Tuning a minibinder against a Legionella vir region protein

The target is a protein annotated as a Legionella vir region protein, from the Chlorobium/Pelodictyon group of bacteria. The sequence used here may be just one domain of it.

Target: MSLFNKLFGEKSYPSPDIKIGAQYGGGIIFFIDQTGVHGLIAAKSDMEGSSPGIAAMKGLSEGLFNWPDAVEACRKSEAGGFRDWILPDKEQLNQLFMHKRVVGGFVQDSATYWSSSESPDGGGWIKAGIWIKDFSRFGNQSAEPKDAYNRVRAIRAF

The starting design is a 63-residue minibinder with two helices: NSMSPEDRQAFIDTYEDMVVVIDEFDEKVDAGEASDDEIASFIEEAIEGGQQLIQSLQKYMQQ

The site spans a target helix, running through Glu91, Phe97, Met98 and Arg101, and a nearby loop carrying Arg137, Phe138 and Asn140. All structures and effects described here are computed, with none measured by experiment. Each step changes the parent, meaning the best design so far, and is compared with it.

We begin with alanine in place of Leu53, which sits on the binder's second helix against the target's Met98. The variant's predicted engagement with the target fades. Ala53 makes no steady contact, probably because a lone methyl group cannot reach the methionine. Leucine stays.

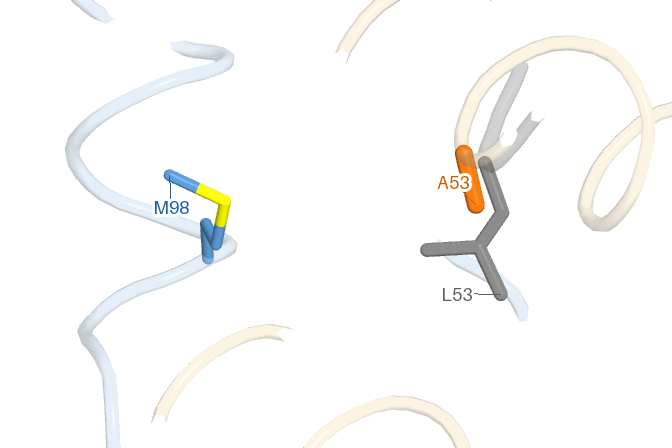
Alanine in place of Leu53 near the target's Met98, with the old side chain gray, the new one orange and the target blue. Only one of the repeated predictions is pictured each time, with dashes for its possible hydrogen bonds; some don't hold up in repeat predictions, and the text doesn't count them.

Next come isoleucine in place of Glu45 and arginine in place of Lys59, both on the second helix. Glu45 lies along the target's loop, forming a salt bridge with Arg137 and a backbone hydrogen bond with Asn140, though it is also near the like-charged Asp134. Lys59 pairs with the target's Glu91. This variant is predicted to bind far worse, and no reliable pose emerges. Isoleucine cannot offer arginine a polar partner, which may matter, but the two changes cannot be separated. Both are dropped.

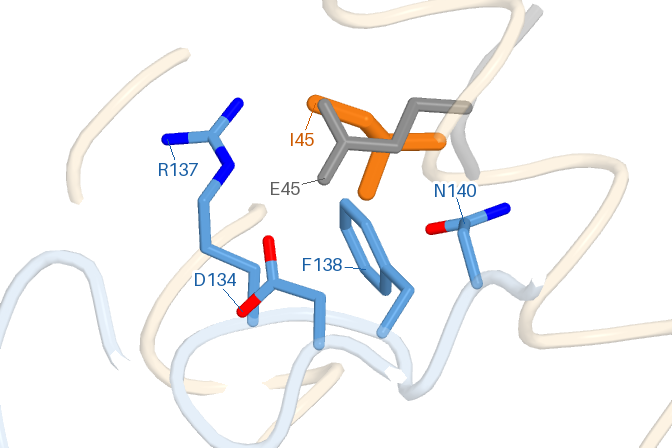
Isoleucine in place of Glu45, overlaid on the parent's pose beside the target's Asp134, Arg137, Phe138 and Asn140.

Now phenylalanine goes in place of Tyr60, near the end of the second helix, where tyrosine only grazes the target's Gln95 and His99. I'd call this neutral for predicted binding. Phe60 rests against Gln95, and the missing hydroxyl seems to matter little here. The parent keeps tyrosine.

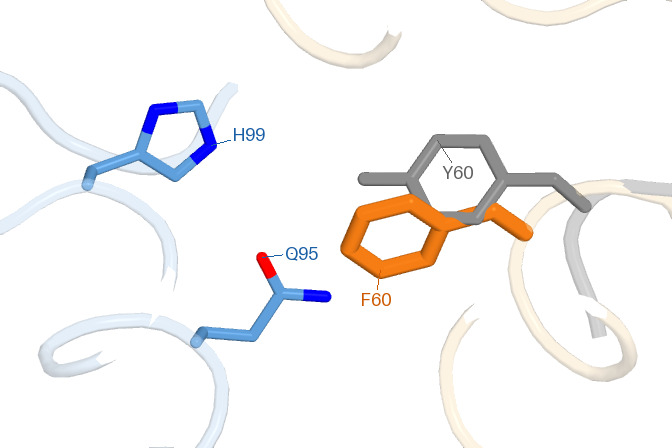
Phenylalanine in place of Tyr60, with the target's Gln95 and His99.

The following step puts phenylalanine in place of Ala46 and glutamate in place of Gln52. On the second helix, Ala46 touches the target's Phe138, and Gln52 touches its Gln141. Together, the changes sharply decrease the binder's predicted affinity, leaving its placement uncertain. A ring may not fit where a methyl group sat, though the new charge could also contribute. Neither is kept.

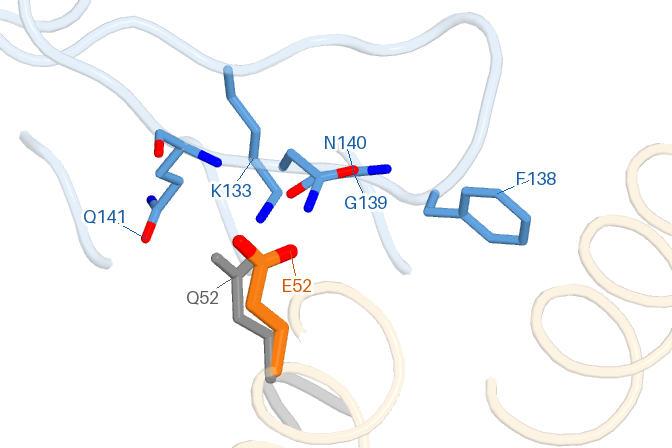
Glutamate in place of Gln52, overlaid on the parent's pose with the target's Lys133, Phe138, Gly139, Asn140 and Gln141.

What about arginine in place of Ala46, that same neighbor of the target's Phe138, with nothing else changed? Predicted binding deteriorates badly, again without a dependable pose. Arginine and phenylalanine differ in chemistry but are both large, so the simplest inference is that this position has little room. Alanine remains.

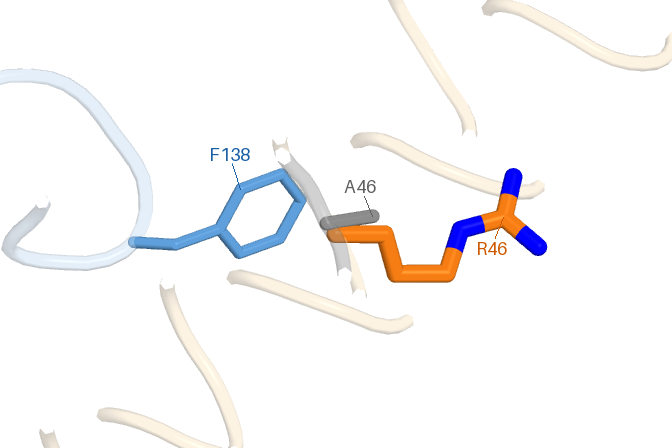
Arginine in place of Ala46, next to the target's Phe138.

Then comes proline in place of Glu48, which hydrogen-bonds to the target's Asn140 from the middle of the second helix. The variant's modelled engagement weakens. Pro48 hardly reaches Asn140, and the binder's Val21 loses its contact with the target's Arg137. Proline lacks both the carboxylate and the backbone NH that a helix relies on, so it may cost a bond and disturb the helix too. It is discarded.

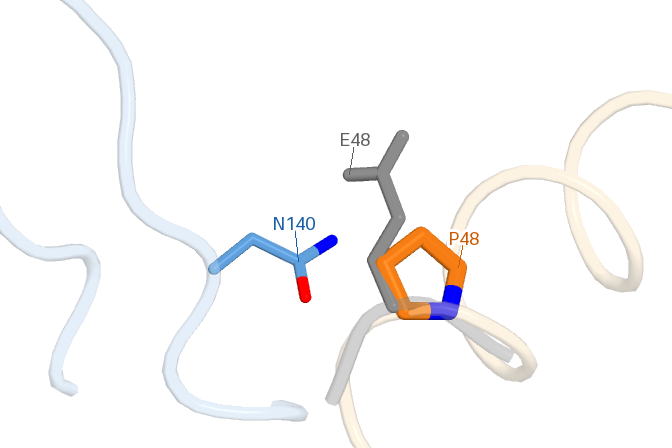
Proline in place of Glu48, with the target's Asn140.

The next change is leucine in place of Gln52, the second-helix residue lying against the target's Gln141. For this variant, the interface is predicted to bind better. Leu52 packs against both Asn140 and Gln141 of the target. Even polar residues have carbon surfaces to cover, and leucine plausibly covers them without tucking away a polar group of its own. This becomes the parent.

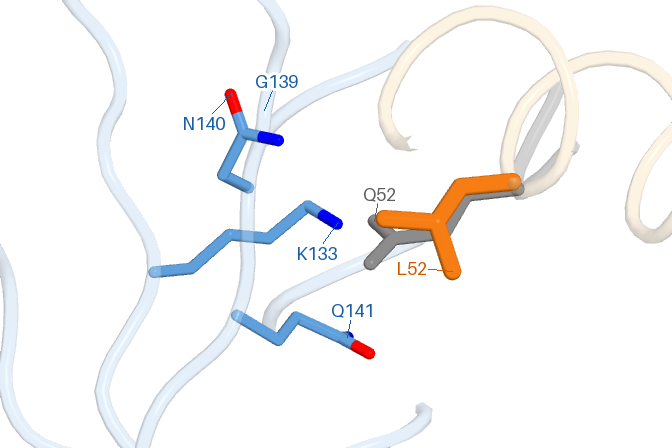
Leucine in place of Gln52, among the target's Lys133, Gly139, Asn140 and Gln141.

Two changes follow on the same helix: glutamine in place of Glu45, which salt-bridges to the target's Arg137, and threonine in place of Ser56, which hydrogen-bonds to its Asn94. I'd call the pair a winner for predicted binding. Gln45 trades the salt bridge for a hydrogen bond and keeps the other loop contacts. Thr56 holds on to Asn94 and also packs against the target's Met98, presumably through its extra methyl group. That packing could explain the gain, as could removing a negative charge near the target's Asp134. Both changes carry forward, although the binder's Asp7 and Phe11 lose their grip on the target's His99 and Met98, respectively.

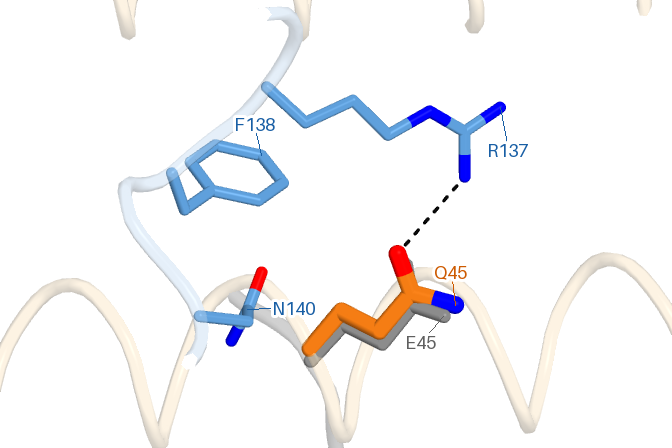
Glutamine in place of Glu45, with the target's Arg137, Phe138 and Asn140.

Now the first helix gets glutamate in place of Phe11, which skims the target's Met98, and leucine in place of Met18, which touches its Phe138. The second gets asparagine in place of Gln45, the partner of the target's Arg137, and serine in place of Thr56, which meets its Asn94 and Met98. The set greatly lowers predicted affinity and yields no trustworthy pose. Serine was tolerated earlier, so suspicion leans toward the others, perhaps a charge beside methionine or an amide too short to reach Arg137. The parent stands.

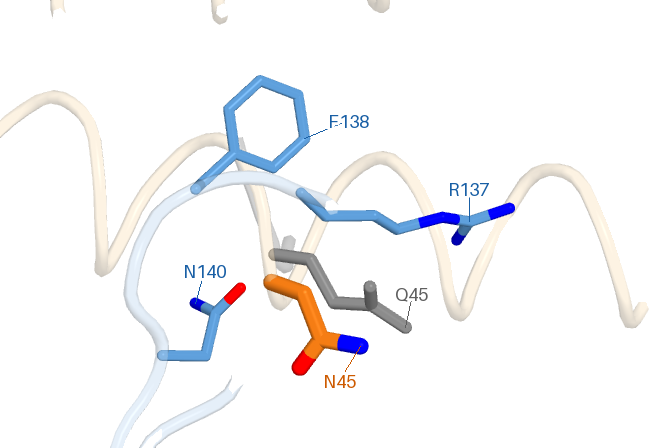
Asparagine in place of Gln45, overlaid on the parent's pose with the target's Arg137, Phe138 and Asn140.

Next are alanine in place of Val21, glycine in place of Asp26, and tyrosine in place of Leu53. On the first helix, Val21 touches the target's Arg137 and Phe138, while Asp26 has no steady partner. Leu53 meets the target's Met98. Predicted binding improves. Ala21 and Tyr53 keep their predecessors' partners, and Gly26 still has none. The binder's Asp7 and Phe11 regain their contacts, while its Gln45 slips off the target's Phe138 and its Tyr60 loses a hydrogen bond to the target's Gln95. Aromatic rings often sit well against methionine, but these contacts do not reveal which change helps. All three enter the parent.

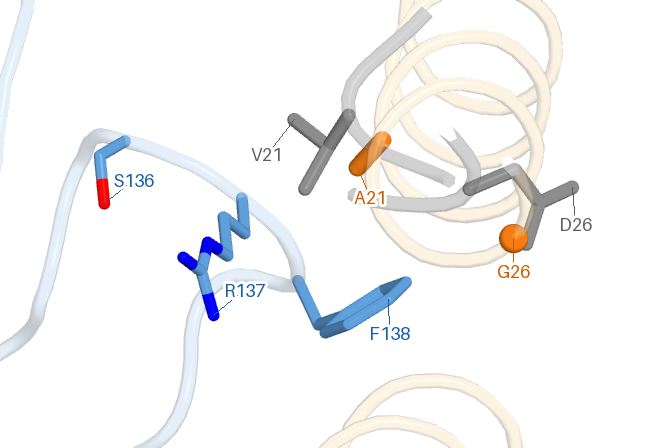
Alanine in place of Val21 and glycine in place of Asp26, with the target's Ser136, Arg137 and Phe138.

Along the first helix, we then try threonine in place of Asp7, valine in place of Thr14, and lysine in place of both Asp23 and Asp30. Asp7 hydrogen-bonds to the target's His99. Thr14 touches its Phe97 and Met98 and bonds to the Met98 backbone, while the other two have no steady contacts. Predicted engagement intensifies. Thr7 preserves its bond, and Val14 keeps the packing but gives up the backbone bond. Valine may better suit those greasy neighbors, or the lysines, which make no steady contact, may help by offsetting the binder's negative charge. The four move forward together.

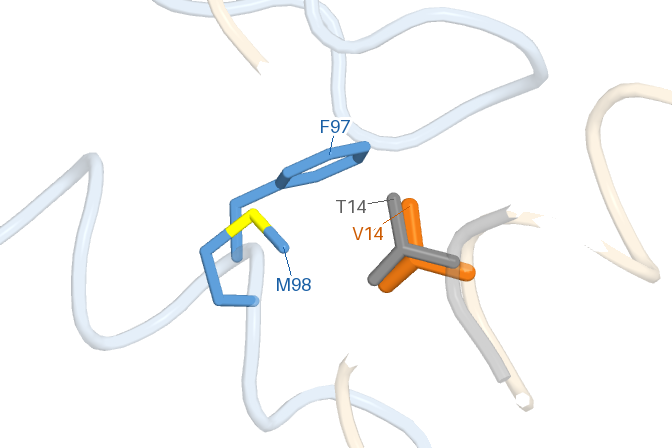
Valine in place of Thr14, against the target's Phe97 and Met98.

Another step puts alanine in place of Phe11, valine in place of Ala21, and tyrosine in place of Gly49. Phe11 rests on the target's Met98, Ala21 on its Arg137 and Phe138, and Gly49, on the second helix, brushes its Phe138 and Asn140. The interface is predicted to bind much worse, with no convincing pose. Earlier parents tolerated valine, so the likelier causes are the lost ring at 11 or crowding at 49. None is kept.

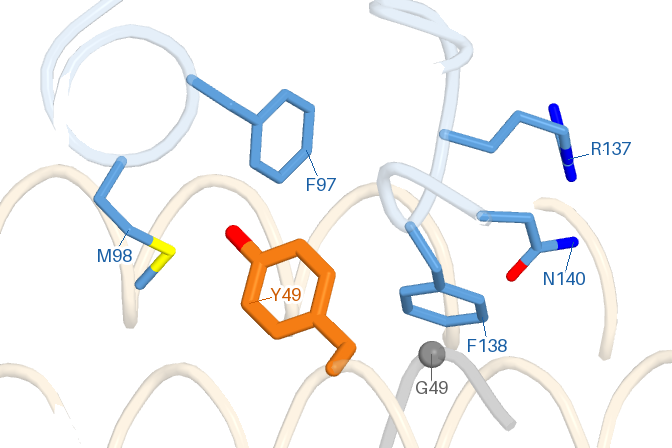
Tyrosine in place of Gly49, with the target's Phe97, Met98, Arg137, Phe138 and Asn140.

On the second helix come histidine in place of Glu48, alanine in place of Leu52, and arginine in place of Lys59. The old residues meet the target's Asn140, Gln141 and Glu91, respectively. I'd call the trio a heavy loser for predicted binding. His48 only grazes Asn140 and Ala52 has no steady contact, while Arg59 keeps the salt bridge and the binder's Thr7 adds packing on the target's His99. The two lost contacts seem the likeliest cause, and the parent is unchanged.

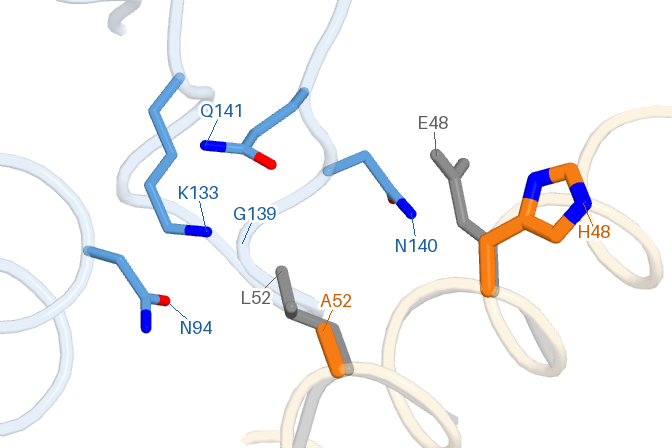
Alanine in place of Leu52 and histidine in place of Glu48, with the target's Asn94, Lys133, Gly139, Asn140 and Gln141.

Now we have leucine in place of Ser4, tyrosine in place of both Ala10 and Asp13, and tryptophan in place of Gln45. Ser4, in the opening loop, skims the target's Ile20. Ala10 and Asp13, on the first helix, touch its His99 and Arg101, and Gln45 bonds to its Arg137 and Asn140. These changes steeply decrease predicted affinity, and the binder cannot be placed reliably. Three new aromatic side chains may be too much bulk, though no single one can be blamed. All four are dropped.

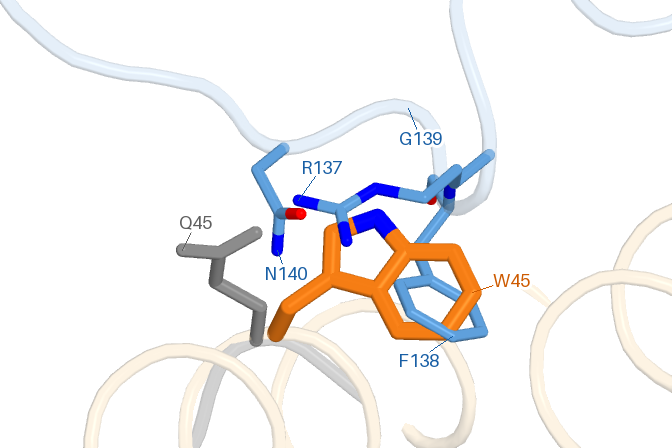
Tryptophan in place of Gln45, overlaid on the parent's pose with the target's Arg137, Phe138, Gly139 and Asn140.

Then come alanine in place of Ser4, glutamine in place of Glu16, and lysine in place of Leu52. Ser4 and the first helix's Glu16 lightly touch the target's Ile20 and Arg101, respectively, while Leu52 lies against its Gln141. Predicted binding stays about the same. Ala4 still skims Ile20, and Gln16 has no steady partner. Lys52 now salt-bridges to the target's Glu91 and packs on its Asn94. Elsewhere in the binder, Thr7 gains packing on the target's His99, and Thr56 loses it on Met98. Gains and losses may cancel, and the parent stays.

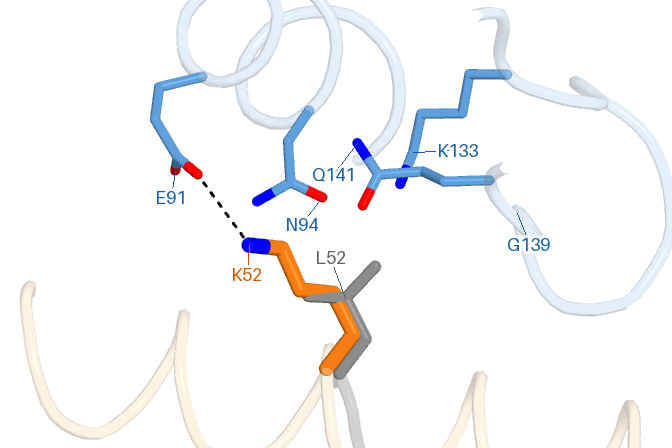
Lysine in place of Leu52, with the target's Glu91, Asn94, Lys133, Gly139 and Gln141.

The next set is valine in place of Asp13, proline in place of Glu16, glutamate in place of Ile22, and phenylalanine in place of Leu52. Asp13 touches the target's Arg101 and Glu16 grazes it, while Ile22 meets its Phe138 and Leu52 its Gln141. Predicted engagement falls away steeply, with no credible pose. A proline within the first helix and a charge against Phe138 are both plausible causes. The set is discarded.

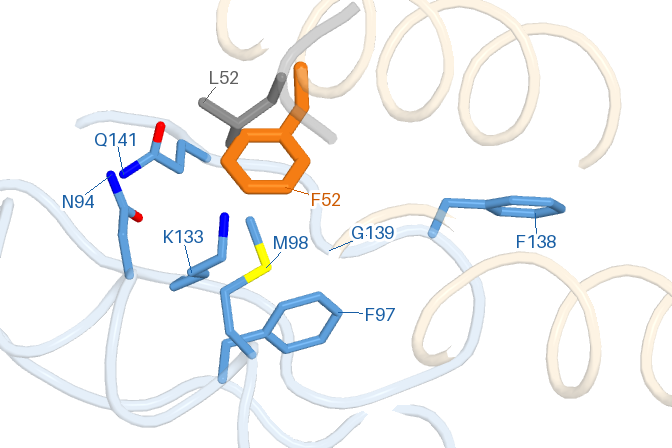
Phenylalanine in place of Leu52, with the target's Asn94, Phe97, Met98, Lys133, Phe138, Gly139 and Gln141.

The best design overall is the parent that gained Thr7, Val14, Lys23 and Lys30, on top of Ala21, Gly26, Gln45, Leu52, Tyr53 and Thr56. It is predicted to bind far better than the start, with a confidently modelled interface.

Final design: NSMSPETRQAFIDVYEDMVVAIKEFGEKVKAGEASDDEIASFIEQAIEGGQLYIQTLQKYMQQ

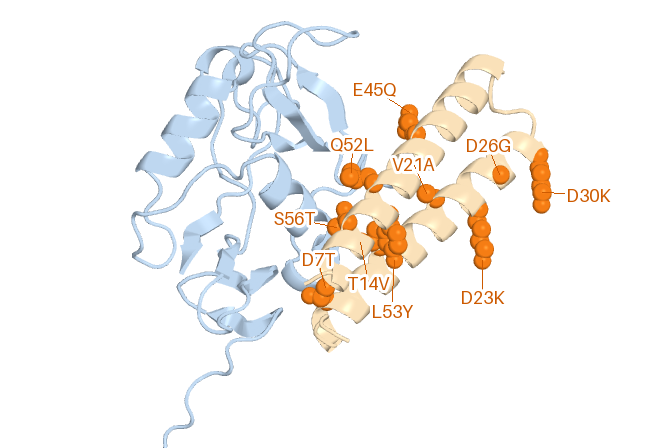
The final complex, with the target pale blue, the binder pale orange, and side chains that differ from the start as orange spheres.

For this target, the predictions favor covering two hydrophobic patches. The binder's Phe11, Val14, Tyr53 and Thr56 gather around the target's Met98, with Val14 also reaching its Phe97, and position 53 appears to need more bulk than alanine. The binder's Met18, Ala21, Ile22, Phe42 and Ala46 surround the target's Phe138, and position 46 should stay small. At binder position 52, leucine beats glutamine on its own, while lysine looks tolerable.

Around those patches, the favored design supplies polar partners. Its Asp17 pairs with the target's Lys100 and Arg101, Lys59 with Glu91, and Glu6 with Lys19. Hydrogen bonds run from its Thr7 to the target's His99, Gln45 to Arg137, Glu48 to Asn140, and Thr56 to Asn94. The single changes argue against arginine at binder position 46, proline at 48 and alanine at 53. More tentatively, since they come only in combinations, the predictions disfavor bulk at 49, acidic residues against the hydrophobic patches, and anything at 45 that cannot reach and bond to the target's Arg137.